The target is the SUKH-4 immunity protein of a toxin-antitoxin system from Actinomycetes.

Target sequence: MAPVGKMGRIMTFMEHSPRILQDRIRALGLPELVALIAVDGGATVHPELWYRAEAVGDPAWSIVRVSGRDDLTPLWACDTTTAFACDDGTFLEWDAEEDAPWRTFPDFEGLVRSLLTDLYEDEESEASRQAIARAMLPGRSTDRALEPEDR

Starting minibinder sequence: MESREERKKREKRERLKAYKEAIKENPDISDRFDRIFRRLDESDDGEENEELEEEAEEEVEEFKKILEEEYPELDFGFNYVRRFGRILSYKKNQ

In silico complex, binder last:
Amino acid sequence: MAPVGKMGRIMTFMEHSPRILQDRIRALGLPELVALIAVDGGATVHPELWYRAEAVGDPAWSIVRVSGRDDLTPLWACDTTTAFACDDGTFLEWDAEEDAPWRTFPDFEGLVRSLLTDLYEDEESEASRQAIARAMLPGRSTDRALEPEDR
Amino acid sequence: MESREERKKREKRERLKAYKEAIKENPDISDRFDRIFRRLDESDDGEENEELEEEAEEEVEEFKKILEEEYPELDFGFNYVRRFGRILSYKKNQ
């Protein structure tokens, strides 16, 4: 584990350099579209993602500073919440007003399925949700991800 | 009975819906944000940038007021409204 000061510097570099943030996302092995979302926003993937997967903004860096964690890479924002990748391959959603994550996910598919559930609850069309699922989870079955979590 | 987390998630969903409806009801808002943020992106003059930021703040405050008038039960943060204004500018250029 790198010393806190070095990880603090890396977080500062990502805050001020979209390229460094994108390079970090790529180094985590995530799809290229995630690097695009982080800087340019979700509309680059699908027009209806504009409000649920915004480009990374200041709330992400506030969360990083308050958490004291050096293993978080922000991926996208939605209102007061930011989605992060953790260095251990897990993912989380964290609201800027909270001192702990709202949800954690074991992998990227889990994070995306949560996003698709949110879009369903927002009443976005099945066609839009299917298109987003195909873009973000290529080669995966999307039928279950399009249903609300009610098991 | 709604927990604190459940309330915040519901309020977030309600704010997102409010942004979407306000844009539909005020179609010139995206053009106004597009104009100001495009000028900010193109400017390399510090005094011009300060003036453009003040203009952007005025546009954000106007949109925020519209949101607050239409949805008085919701809280809208200036910086989050500004981010939606920036997103609208980006979406329009696609």
């Amino acid at each position: 584990m790198a010393p806190v000061g070095k990880m603090g510097r890396i977080m500062t570099f990502m805050e001020h350099s979209p390229r460094i943030l994108q390079d970090r996302i790529r180094a985590l092995g995530l799809p290229e579209l995630v690097a695009l979302i982080a800087v340019d926003g979700g509309a680059t993937v699908h027009p209806e993602l504009w409000y649920r997967a915004e480009a990374v903004g200041d709330p992400a860096w506030s969360i990083v500073r308050v958490s004291g964690r050096d293993d978080l890479t922000p991926l996208w924002a939605c209102d007061t919440t930011t989605a992060f990748a953790c260095d251990d391959g897990t993912f989380l959603e964290w609201d800027a007003e909270e001192d702990a994550p709202w949800r954690t996910f074991p992998d990227f598919e889990g994070l995306v399925r949560s996003l698709l559930t949110d879009l369903y609850e927002d009443e976005e069309s099945e066609a839009s949700r299917q298109a987003i699922a195909r873009a973000m989870l290529p080669g995966r079955s999307t039928d279950r991800a399009l249903e609300p979590e009610d098991r | 009975m709604e927990s604190r987390e459940e309330r915040k998630k519901r309020e977030k969903r309600e704010r997102l819906k409010a942004y979407k409806e306000a844009i539909k009801e005020n179609p010139d808002i995206s053009d106004r944000f597009d104009r100001i943020f495009r000028r900010l992106d193109e400017s390399d003059d510090g005094e011009e940038n300060e003036e453009l930021e003040e203009e952007a703040e005025e546009e954000v405050e106007e949109f925020k007021k519209i949101l607050e008038e239409e949805y008085p039960e919701l809280d809208f943060g200036f910086n989050y409204v500004r981010r939606f204004g920036r997103i609208l500018s980006y979406k329009k250029n696609q």

All structures and binding outcomes here are computed predictions, with nothing measured experimentally.

## Step 1: position 87

The mutation is isoleucine 87 to tyrosine, in binder helix 4, where Ile87 rests against target Trp50 and Glu54. Assuming the binder acquires it, the complex is predicted to be far more stable.

Tyr87 lies against target Pro47, Glu48 and Trp50 and hydrogen-bonds to Glu48, while binder Arg83 also reaches Trp50. The ring probably covers more of this patch, with its hydroxyl supplying a polar anchor. This variant becomes the incumbent.

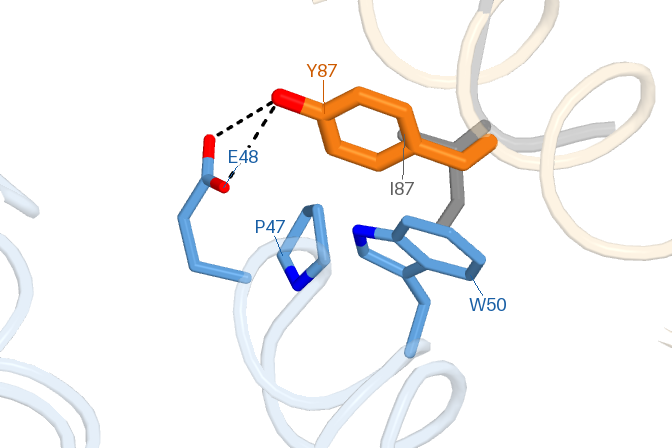
Isoleucine 87 (gray, old binder overlaid on the new pose) to tyrosine (orange), with target Pro47, Glu48 and Trp50 in blue. Only one of the repeated predictions is pictured each time, with dashes for its possible hydrogen bonds; a bond that most other predictions lack is treated as absent in the text.

## Step 2: positions 5 and 90

Glutamate 5 to methionine, in binder helix 1, comes with tyrosine 90 to leucine, in helix 4. Glu5 touches target Trp102 near the like-charged Glu93, and Tyr90 grazes target Ala43. It is this double variant that is assessed, and its predicted binding is stronger than the incumbent's.

Met5 stays on target Trp102 and Leu90 meets target Pro47, though binder Arg15 loses its salt bridge to target Asp79 in this model. Reduced repulsion or better nonpolar packing could explain the gain, but neither mutation is isolated. Both carry forward.

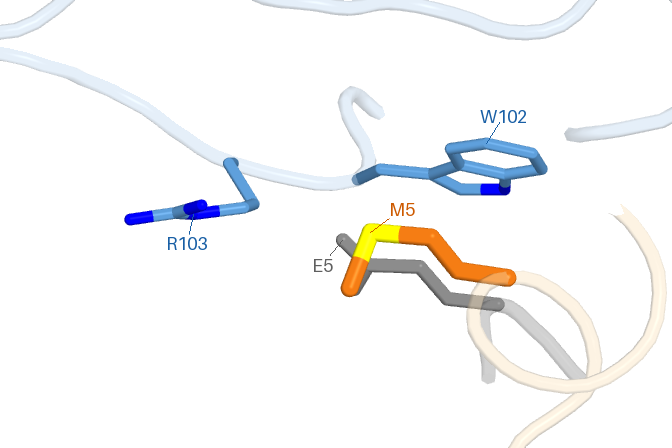
Glutamate 5 to methionine, with target Trp102 and Arg103.

## Step 3: positions 9 and 84

The binder takes lysine 9 to tyrosine and phenylalanine 84 to aspartate. Lys9, in helix 1, touches target Trp102 and pairs with Asp118, close to Arg151. Phe84, in helix 4, leans on target Trp50. Predicted standing against the incumbent: far behind.

The pose shifts. Tyr9 contacts target Arg52, Cys78, Trp102 and Asp118, while Asp84 finds no lasting partner. Losing the ring on Trp50 is a plausible cause, as is losing the salt bridge. The incumbent stays.

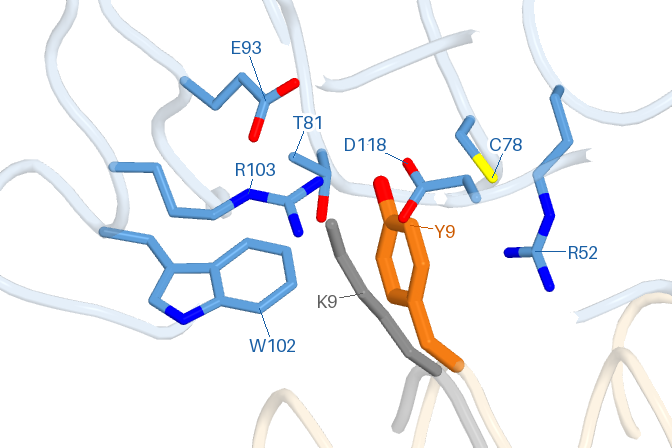
Lysine 9 to tyrosine, with target residues including Arg52, Cys78, Trp102 and Asp118.

## Step 4: position 80

The mutation is tyrosine 80 to glutamate, in binder helix 4. Tyr80 touches target Tyr51 and Glu54, hydrogen-bonding to Glu54 and the Asp79 backbone. As long as this mutation is included, the binder is expected to outbind the incumbent.

Glu80 keeps only the Tyr51 contact and sits near the like-charged target Asp79, which does not explain the gain. The benefit may be indirect, since binder Lys12 gains a salt bridge to Asp79 and a hydrogen bond to the Tyr51 backbone. Glu80 carries forward.

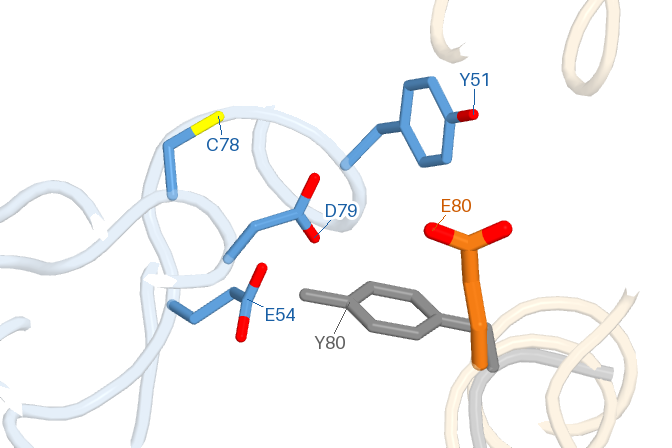
Tyrosine 80 to glutamate, with target Tyr51, Glu54, Cys78 and Asp79.

## Step 5: positions 16 and 80

Leucine 16 to glycine, in binder helix 1, accompanies glutamate 80 to lysine. Both old residues touch target Tyr51, and Leu16 also meets target Asp122. In terms of predicted binding, the pair makes the binder inferior to the incumbent.

Lys80 forms salt bridges with target Glu54 and Asp79, while Gly16 offers only a backbone hydrogen bond to Tyr51. Glycine removes packing and tends to loosen helices, which may outweigh the new charge pairs, although the lysine could share the blame. Neither is kept.

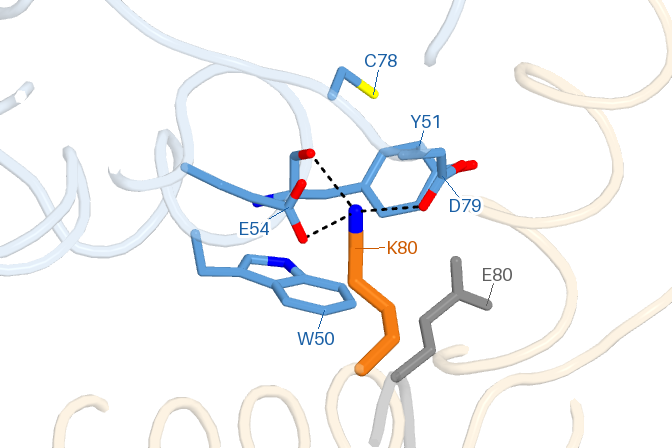
Glutamate 80 to lysine, with target Trp50, Tyr51, Glu54, Cys78 and Asp79.

## Step 6: position 8

The mutation is lysine 8 to leucine, in binder helix 1. Lys8 hydrogen-bonds to target Thr80 and pairs with Asp95 and Glu97. Assuming the binder acquires the leucine, the modelled complex is about as stable as before.

Leu8 makes no persistent contact, but binder Arg4 picks up a salt bridge to target Asp95, which may compensate. The incumbent keeps Lys8.

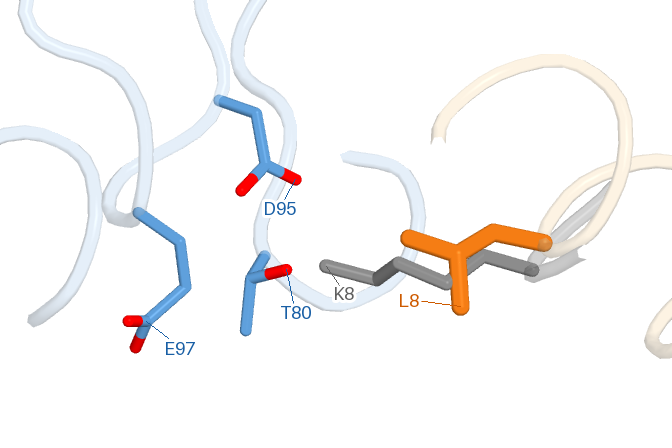
Lysine 8 to leucine, with target Thr80, Asp95 and Glu97.

## Step 7: position 4

Arginine 4 to serine changes a residue early in binder helix 1 that forms salt bridges with target Glu97 and Glu98. When this variant is assessed, its computed binding is on par with the incumbent's.

Ser4 only brushes Glu98, and binder Arg13 gains contact with target Asp122. The lost bridges may be worth little because water competes for such charges. Arg4 stays.

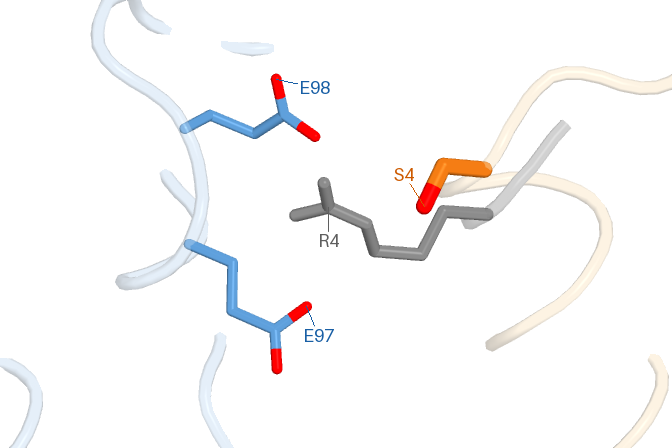
Arginine 4 to serine, with target Glu97 and Glu98.

## Step 8: position 13

The mutation is arginine 13 to threonine, in binder helix 1, where Arg13 lies against target Glu121 in a salt bridge. Predicted standing against the incumbent: roughly level.

Thr13 hydrogen-bonds to target Arg52 and Asp122, so one set of polar contacts seems to substitute for another. The mutation is not carried forward.

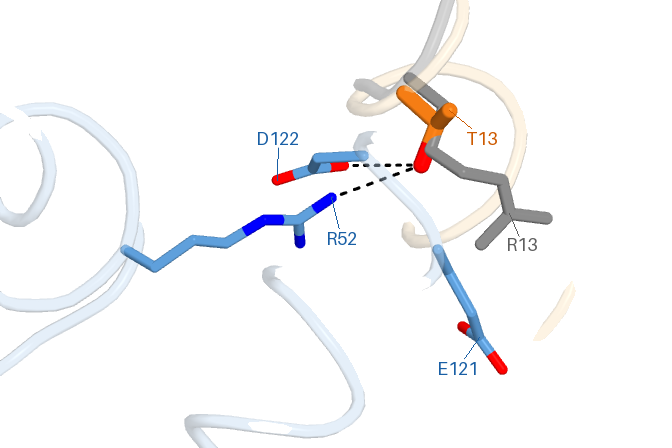
Arginine 13 to threonine, with target Arg52, Glu121 and Asp122.

## Step 9: positions 16 and 84

The binder takes leucine 16 to histidine and phenylalanine 84 to tyrosine. Leu16 touches target Tyr51 and Asp122, and Phe84 touches target Trp50. As long as both mutations are included, the binder is predicted to underperform the incumbent.

His16 meets Trp50 and Tyr51, and Tyr84 remains on Trp50. However, binder Tyr19 leaves Tyr51, and binder Lys20 loses its salt bridge to target Glu124. The more polar replacements may unsettle their neighbours, though their effects cannot be separated. Both are dropped.

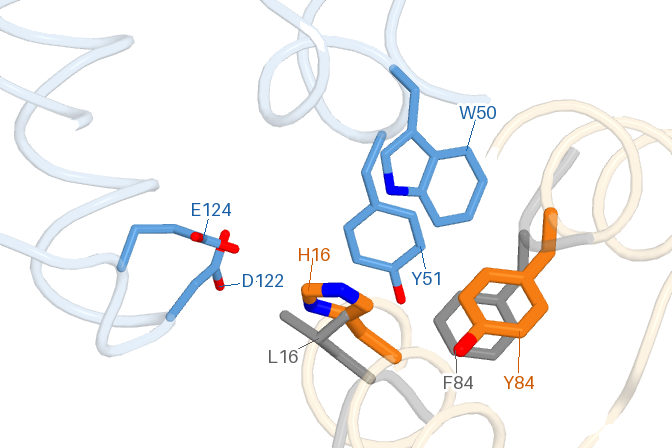
Leucine 16 to histidine and phenylalanine 84 to tyrosine, with target Trp50, Tyr51, Asp122 and Glu124.

## Step 10: position 16

Leucine 16 to threonine shortens the binder side chain lying against target Tyr51 and Asp122. In terms of modelled binding, it leaves the binder comparable to the incumbent.

Thr16 still touches Tyr51. Binder Tyr19 again loses its Tyr51 contact, so that loss alone is unlikely to explain step 9. A compact side chain at position 16 appears sufficient. The incumbent retains Leu16.

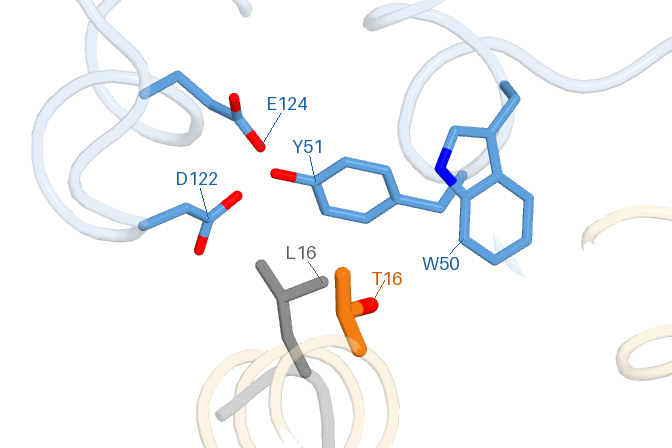
Leucine 16 to threonine, with target Trp50, Tyr51, Asp122 and Glu124.

## Step 11: position 12

The mutation is lysine 12 to arginine, in binder helix 1. Lys12 sits among target Tyr51, Arg52, Cys78 and Asp79, hydrogen-bonding to Tyr51 and pairing with Asp79. Assuming the binder acquires the arginine, the predicted stability of the complex is essentially unchanged.

Arg12 keeps the Asp79 bridge and adds polar links to target Thr80, Thr81 and Asp95, but no longer rests on Arg52 or Cys78. With the charge preserved, this looks like an even trade. Lys12 stays.

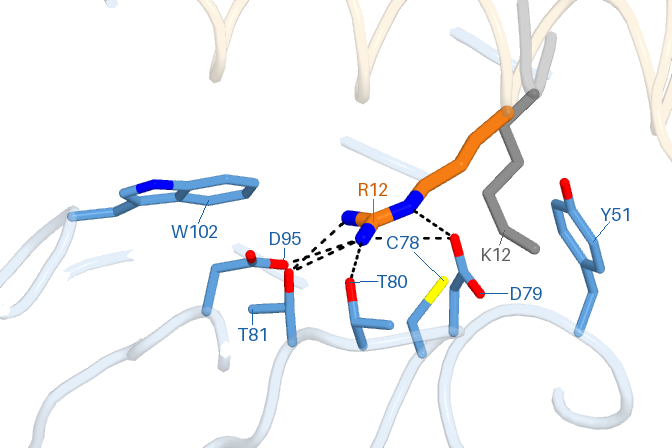
Lysine 12 to arginine, with target residues including Tyr51, Asp79, Thr80, Thr81 and Asp95.

## Step 12: position 19

Tyrosine 19 to valine replaces a ring in binder helix 1 that lies against target Trp50 and Tyr51. It is this single mutation that is assessed, and predicted binding is far weaker than the incumbent's.

Val19 has no stable contact, and binder Lys12 loses its hydrogen bonds to Tyr51 and its contact with target Arg52. Valine is probably too short to reach the aromatic pair, and the loss seems to spread along the helix. The incumbent is unchanged.

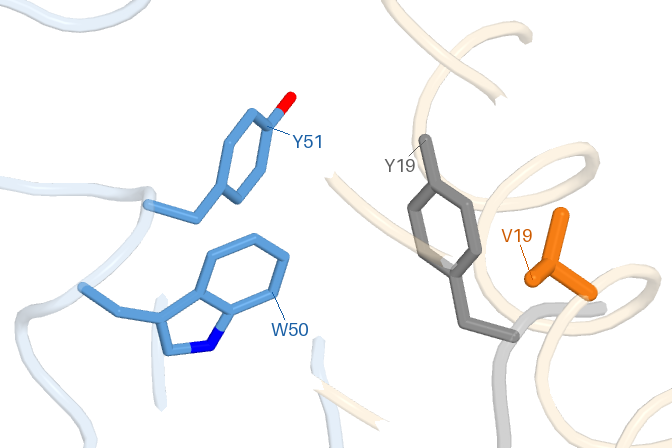
Tyrosine 19 to valine, with target Trp50 and Tyr51.

## Step 13: positions 12 and 19

The binder takes lysine 12 to tryptophan and tyrosine 19 to histidine. Lys12 links target Tyr51 and Asp79, while Tyr19 covers target Trp50 and Tyr51. Computed standing against the incumbent: much worse.

Trp12 occupies the lysine's site without its salt bridge or hydrogen bonds, and His19 does not hold on to the target. Step 12 suggests that losing Tyr19 could be enough, so the cost of the tryptophan is unknown. Neither carries forward.

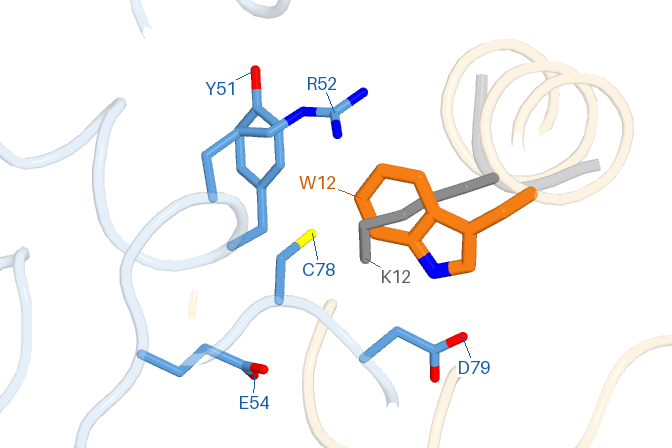
Lysine 12 to tryptophan, with target Tyr51, Arg52, Glu54, Cys78 and Asp79.

## Step 14: position 15

The mutation is arginine 15 to tyrosine, in binder helix 1. In the incumbent's model, Arg15 forms a salt bridge with target Asp79. With the tyrosine included, the binder is expected to track the incumbent closely.

Tyr15 only skims target Tyr51. The bridge may be dispensable because binder Lys12 also pairs with Asp79. Arg15 is retained.

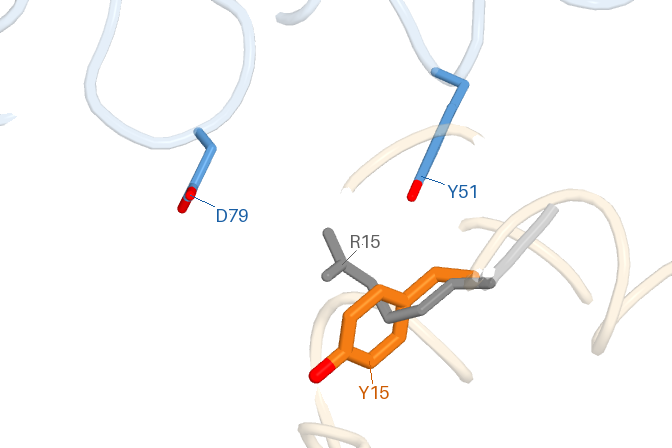
Arginine 15 to tyrosine, with target Tyr51 and Asp79.

## Step 15: positions 80 and 87

Binder helix 4 takes glutamate 80 to arginine and tyrosine 87 to glutamine. Glu80 touches target Tyr51, and Tyr87 covers target Pro47, Glu48 and Trp50. In terms of predicted binding, the pair makes the binder far inferior to the incumbent.

The binder settles into a different pose. Arg80 pairs with target Asp79 and Glu97, while Gln87 meets target Glu54 and the Ala55 backbone. Given step 1, losing the tyrosine ring is a likely cause, although the arginine is not tested alone. Both are dropped.

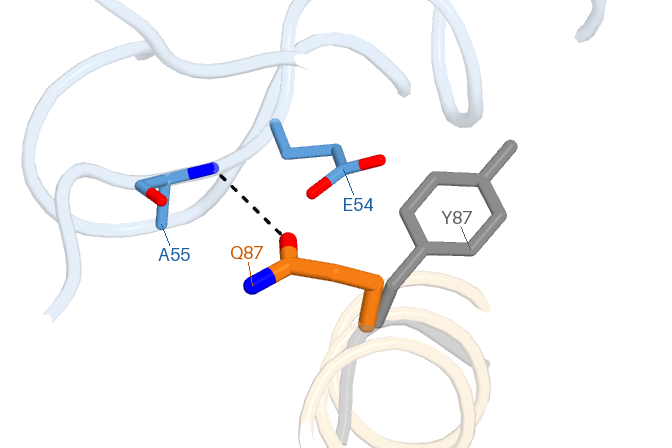
Tyrosine 87 to glutamine, with the old binder overlaid on the new pose, beside target Glu54 and Ala55.

## The best design and what the target favors

The best design is the incumbent from step 4, predicted to bind far better than the start. It carries glutamate 5 to methionine, tyrosine 80 to glutamate, isoleucine 87 to tyrosine and tyrosine 90 to leucine.

Final sequence: MESRMERKKREKRERLKAYKEAIKENPDISDRFDRIFRRLDESDDGEENEELEEEAEEEVEEFKKILEEEYPELDFGFNEVRRFGRYLSLKKNQ

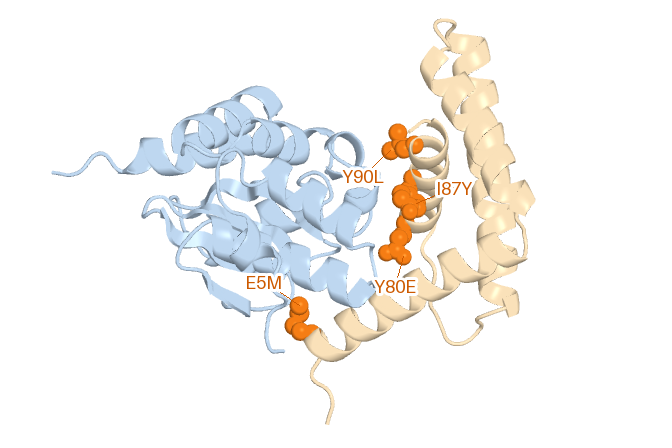
The final complex, with the target pale blue, the binder pale orange and side chains that differ from the start as orange spheres.

Above all, the predictions favor aromatic packing around target Trp50 and Tyr51. Binder Tyr87 and Tyr19 have the clearest support, each from a single mutation. Binder Phe84 probably belongs with them, though it changes only in paired mutations. Nearby, position 16 accepts leucine or threonine.

On the binder, lysine or arginine at position 12 suits target Asp79. Glutamate is favored over tyrosine at position 80 despite the neighbouring acid, perhaps through its effect on binder Lys12. Nonpolar residues at positions 5 and 90 are favored as a pair, with Met5 resting on target Trp102. The positive charges at binder positions 4, 8, 13 and 15 can each be replaced individually with little predicted effect.

The predictions argue against trading the binder's interface rings for smaller or more polar side chains and, less certainly, against glycine or histidine at position 16. Variants that give up packing around target Trp50 and Tyr51 can fare worse even when they gain salt bridges to the target's many acids.